# Changing a minibinder against a *Paenibacillus* ketopantoate reductase family protein

The target was a ketopantoate reductase family protein from *Paenibacillus*, possibly a single domain of it. Its site combined exposed strand backbone with hydrophobic and charged side chains.

Target sequence: MRILVFGAGVLGSYLAHVLVRGGNDVTILARGKRAEQLNKDGLVIRHYFQRKITVDEVKVIHALQSDDLYDLVFVVMKYNDFPAVLPILAENRSRNMVLVGNNADPHGMRNLLKEMSAVEKSVVFGFQLNGGIREESGRIICIRGGGQMILGSLDGEIPFKPVLENAFKHVKYKSAYHEGMDAWLKSISSLLWL

Starting binder, 88 residues: GISVEELIKIMEEIMDRHDELREKYEEEGSQLPMQIVFEKDEETGEYEASVMIPSDKEVSEEVKEFIEYLKEKFKEHGIKEMIAVFSQ

All structures and effects on binding were computed predictions, not measurements. Each variant was built on, and compared with, the best design so far, called the working design. Changed residues belong to the binder, and the partners they contact belong to the target.

## Phe86Tyr

Phe86Tyr was predicted to leave binding about the same. Both rings packed against target Ser187 from the binder's third strand, and the added hydroxyl found no new partner. Phe86 stayed.

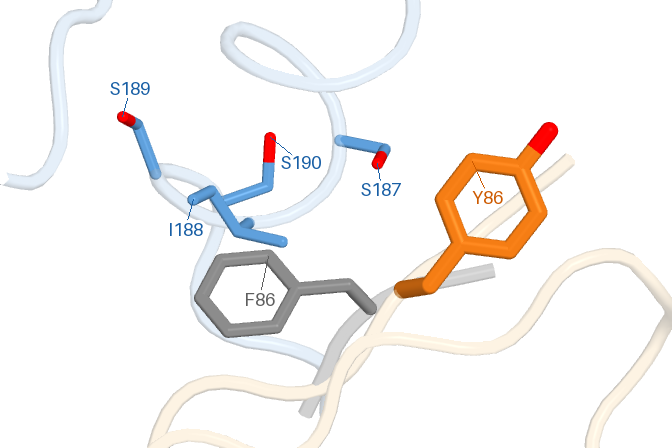
Phe86Tyr near Ser187, with the old side chain gray, the new one orange and target residues blue. Throughout, dashed lines are the polar contacts of just the one model drawn; some don't hold up in repeat predictions, and the text doesn't count them.

## Val4His, Tyr47Asp, Pro54Met and Phe86Gln

With these changes, predicted binding was reduced. His4, in the first helix, hydrogen-bonded to Glu135, but second-strand Asp47 lost tyrosine's faint contacts. Met54 traded Ile188 for Phe127 and Met181, while Gln86 left Ser187 for Leu191 and the Asn103 backbone. Removing two aromatic rings may have outweighed the new hydrogen bonds. None was kept.

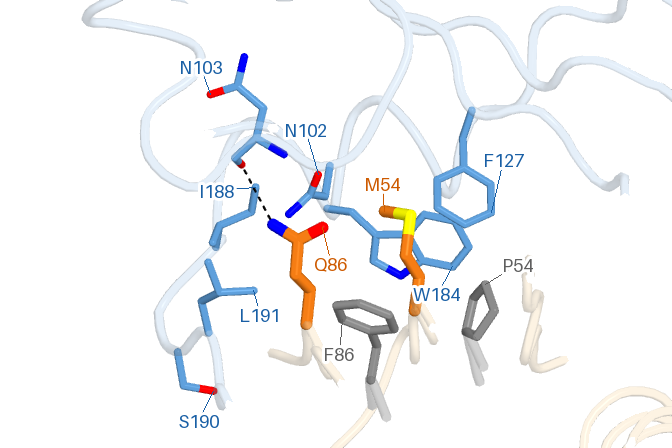
Phe86Gln and Pro54Met with target Asn103, Phe127, Trp184 and Leu191.

## Met34Lys

For the Met34Lys variant, computed affinity fell sharply. The loop methionine had only grazed Leu129, whereas lysine placed a positive charge near target Arg144. Repulsion was the likely cause, and Met34 stayed.

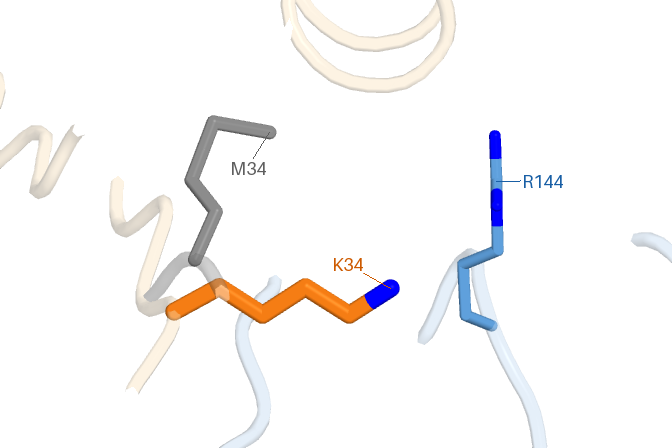
Met34Lys beside target Arg144.

## Met15Phe and Lys40Tyr

This pair was predicted to make a better binder. In the first helix, Phe15 kept methionine's contact with Arg144 and exchanged Ile143 for Gly131, whose lack of a side chain can leave room for a ring. In the first strand, Tyr40 gave up a salt bridge to Glu136, packed against Glu135 and Glu136, and formed backbone hydrogen bonds with Arg134. Binder Ile36 also paired with Asn130, suggesting that longer strand pairing helped. Both changes entered the working design.

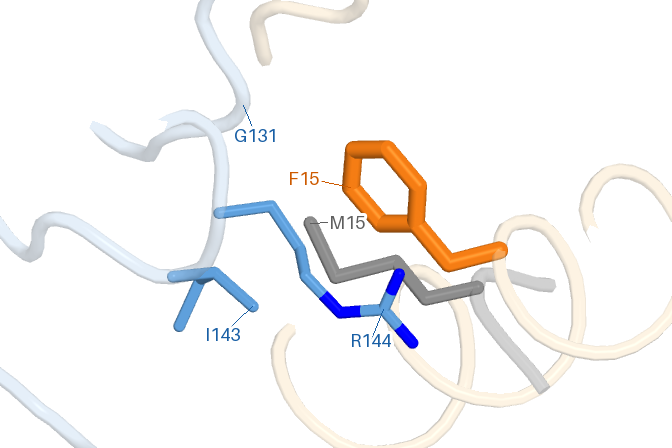
Met15Phe with target Gly131, Ile143 and Arg144.

## Met52Leu and Glu81Phe

With this pair applied, predicted binding was greatly reduced. Second-strand Met52 had packed against Asn102 and Phe127, while third-strand Glu81 had barely reached Leu194. The variant could not be placed reliably on the target, so its contacts offered no explanation. Both changes were dropped.

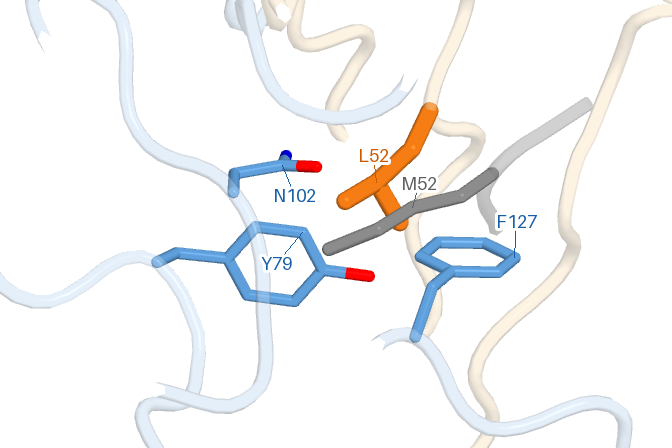
Met52Leu, laid onto the earlier design's pose, with target Tyr79, Asn102 and Phe127.

## Pro33Leu

For the Pro33Leu variant, computed affinity rose. Both loop residues packed against Leu129, and binder Pro54 lost its contact with Trp184, so the contacts did not readily explain the gain. Leucine may have fitted its hydrophobic neighbor better or freed the loop's backbone. It was carried forward.

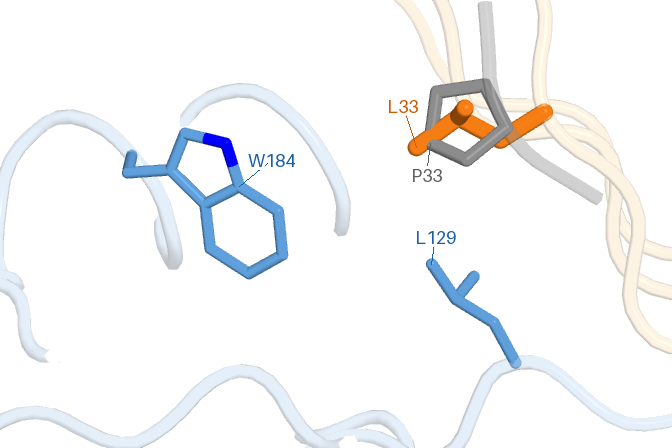
Pro33Leu with target Leu129 and Trp184.

## Phe15Val and Glu39Ile

These changes were predicted to make a much poorer binder. The smaller Val15 lost the ring's packing against Gly131 and Arg144. First-strand Glu39 had formed a salt bridge with Arg134 and a hydrogen bond to the Val10 backbone, neither of which isoleucine's side chain could supply. Either loss could have mattered, and both changes were discarded.

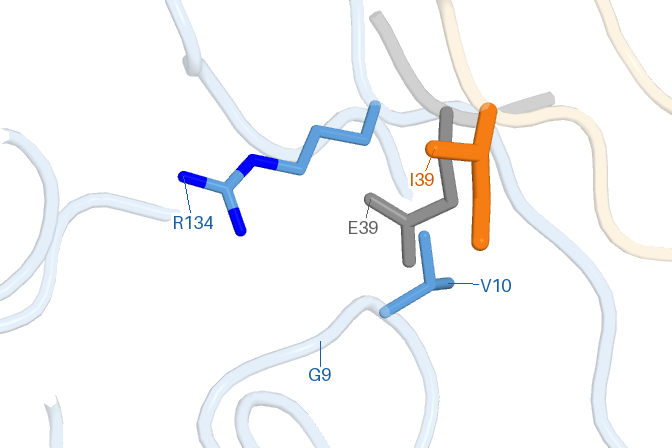
Glu39Ile with target Gly9, Val10 and Arg134.

## Val4Phe, Asp16Glu, Tyr47Trp and Phe86Trp

With these four enlargements, modelled binding was strongly reduced. Phe4 and Trp47 both left Glu135 for Ile133, and Trp86 traded Phe127 for Trp184 and Ser187. In the first helix, Glu16 lost aspartate's salt bridge to Arg144 despite having the same charge. That loss or crowding by the rings may have been responsible. None was retained.

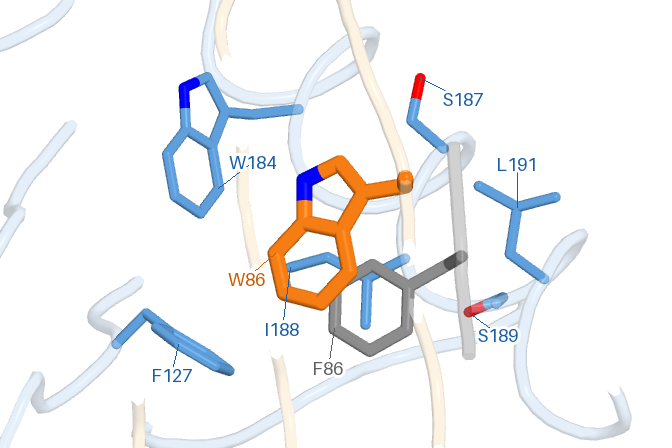
Phe86Trp with target Phe127, Trp184, Ser187 and Ile188.

## Met11Thr, Gln35Asn, Ile36Leu and Glu42Asp

For this variant, predicted affinity rose. Thr11, in the first helix, kept Ile143 but released Gly131 and Gly132. First-strand Asn35 exchanged Leu11 for Leu129 while preserving the hydrogen bond to the Gln128 backbone. Leu36 maintained the strand pairing, and loop residue Asp42 kept the salt bridge to Lys33. Shorter side chains may have let the binder settle better, since its Tyr47, Met52 and Pro54 gained contacts. No single change could be credited, and all four were adopted.

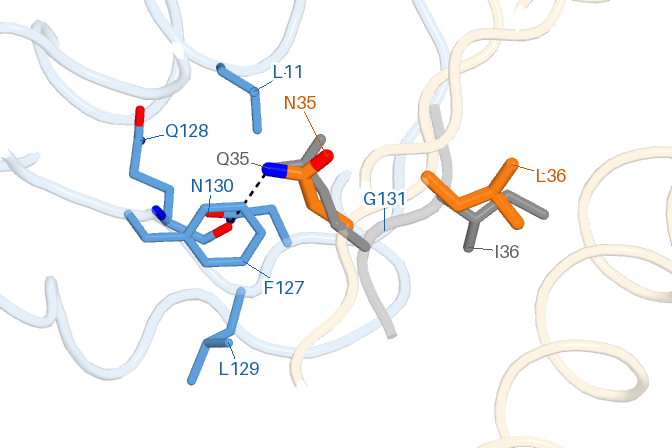
Gln35Asn and Ile36Leu with target Leu11, Phe127, Gln128, Leu129 and Asn130.

## Ser50Asn and Lys71Gln

This pair was predicted to leave binding essentially unchanged. Second-strand Asn50 packed against Lys78, which serine had only brushed, but binder Glu48 lost its salt bridge to that lysine, perhaps offsetting the gain. Position 71, in the second helix, remained marginal to Leu194. Neither change was kept.

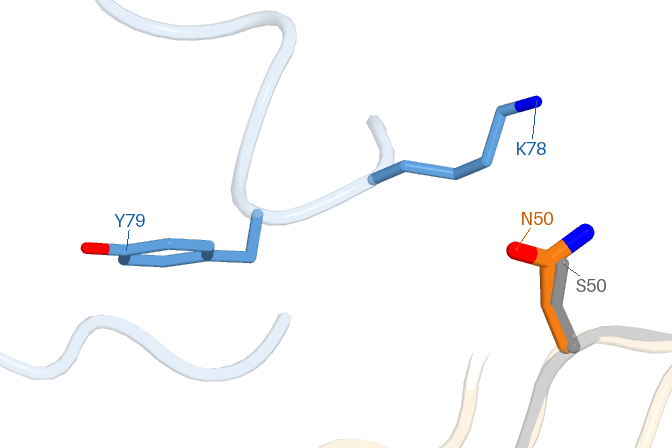
Ser50Asn with target Lys78 and Tyr79.

## Val4Ile and Val85Ile

With these changes applied, binding was predicted to be maintained. Ile4 packed against Glu135 as valine had. Third-strand position 85 still paired with Leu192 through its backbone, which needed no extra side-chain carbon. Both valines stayed.

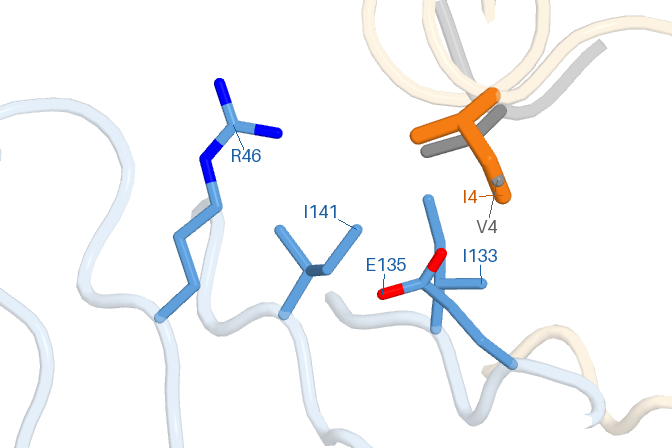
Val4Ile with target Ile133, Glu135 and Ile141.

## Leu7His, Val37Leu, Ser55Asp and Glu81Tyr

For this variant, computed affinity fell steeply. Helical Leu7 had packed against Ile133, and first-strand Val37 against Val10 and Leu11, while Ser55 and Glu81 were peripheral. Disturbing either hydrophobic contact could have been costly, but no dependable binding arrangement emerged to show this. All four were rejected.

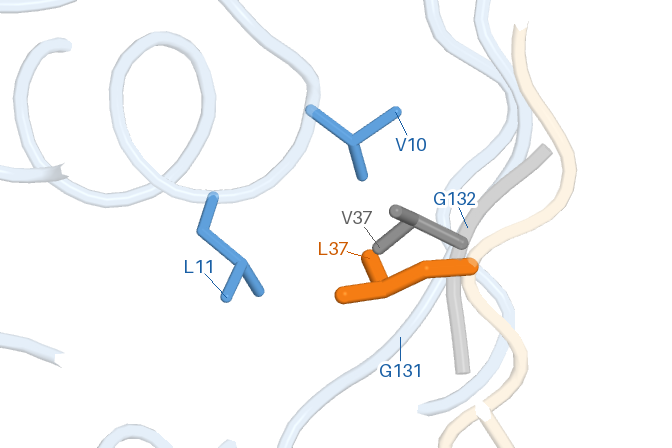
Val37Leu with target Val10 and Leu11.

## Glu39Ile, Asp42Phe, Asp56Glu and Met82Val

This set was predicted to make a far poorer binder. The binder shifted on the target, bringing Ile39 against Leu194, and the salt bridges to Arg134 and Lys33 disappeared. Loop residue Glu56 lost Trp184, and third-strand Val82 lost Tyr79 and Trp193. Both variants containing Glu39Ile had fared badly, implicating that change without isolating it. The set was discarded.

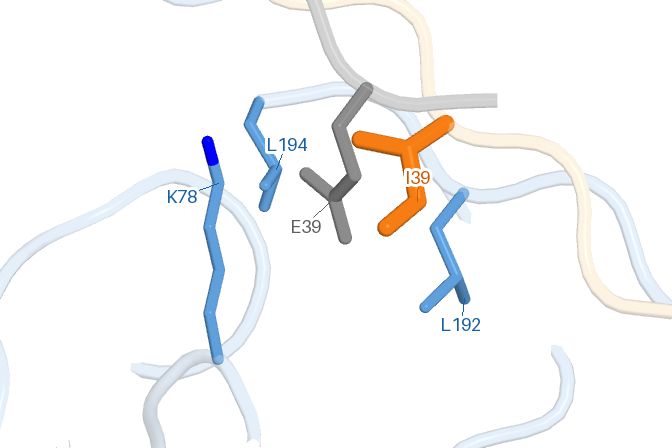
Glu39Ile, with the old binder laid onto the new pose, near target Lys78, Leu192 and Leu194.

## Asn35Ser, Tyr40Phe, Ser50Asn and Pro54Leu

With these changes, modelled binding was roughly maintained. Ser35 lost the hydrogen bond to Gln128, while Asn50 again reached Lys78. Leu54 preserved proline's packing against Phe127 and Trp184. Phe40 kept tyrosine's contacts, suggesting that the hydroxyl was dispensable. The working design stood.

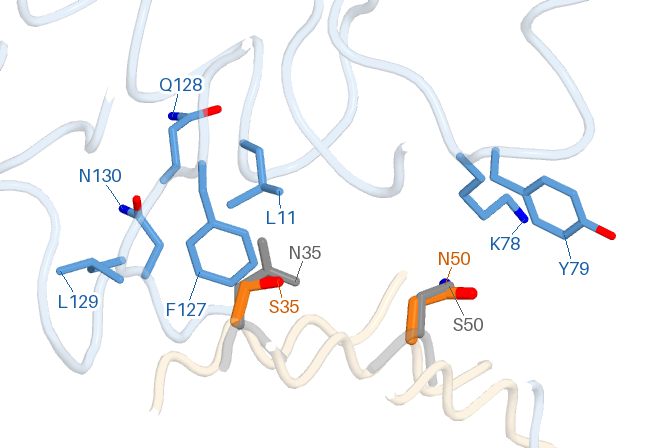
Asn35Ser and Ser50Asn with target Lys78, Phe127, Gln128 and Leu129.

## Glu5Asn and Phe15Trp

For this variant, predicted affinity stayed level. Asn5, in the first helix, gave up the salt bridge to Arg46, and Trp15 packed against Gly131 and Arg144 as phenylalanine had. Either both changes were tolerated or their effects cancelled. Neither was adopted.

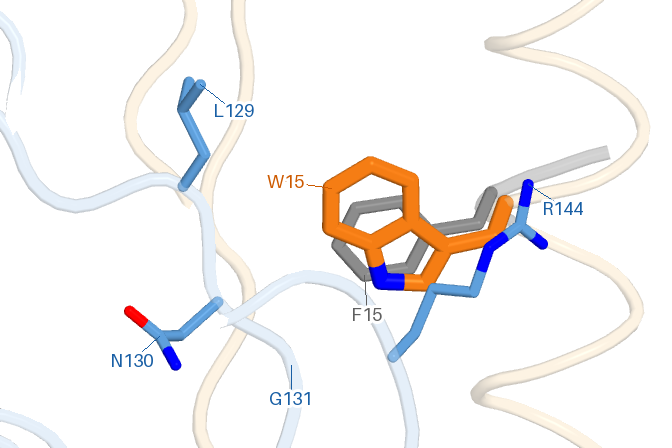
Phe15Trp with target Gly131 and Arg144.

## The resulting design

The best design carried Met11Thr, Met15Phe, Pro33Leu, Gln35Asn, Ile36Leu, Lys40Tyr and Glu42Asp. It was predicted to bind far better than the start, with a confidently modelled interface.

Final binder: GISVEELIKITEEIFDRHDELREKYEEEGSQLLMNLVFEYDDETGEYEASVMIPSDKEVSEEVKEFIEYLKEKFKEHGIKEMIAVFSQ

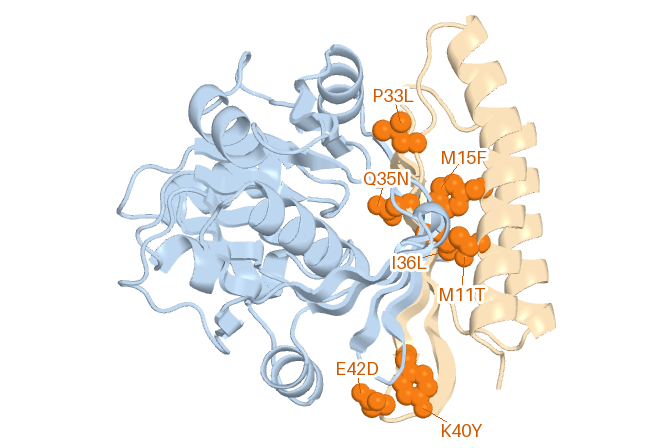
The final complex, with the target pale blue, the binder pale orange and side chains differing from the start as orange spheres.

## What the target wanted from a binder

The predictions favored backbone pairing along two stretches: binder positions 36, 38 and 40 with target Asn130, Gly132 and Arg134, and positions 83, 85 and 87 with Leu194, Leu192 and Ser189.

Around these, the favored designs had leucine at 33 against Leu129 and aromatic rings at 15, over Gly131, and at 40, beside Glu135 and Glu136. They retained hydrophobic Leu7, Val37, Met52 and Met82, and a ring at 86, where tyrosine had matched phenylalanine. Binder acids met the target's positive charges: Asp16 and Asp19 at Arg144, Glu39 at Arg134, and Asp42 at Lys33.

The clearest thing to avoid was lysine at 34, near Arg144. The predictions also disfavored isoleucine at 39, valine at 15, aromatic residues at 81 and several enlargements at once, although each of those judgments rested on combined changes.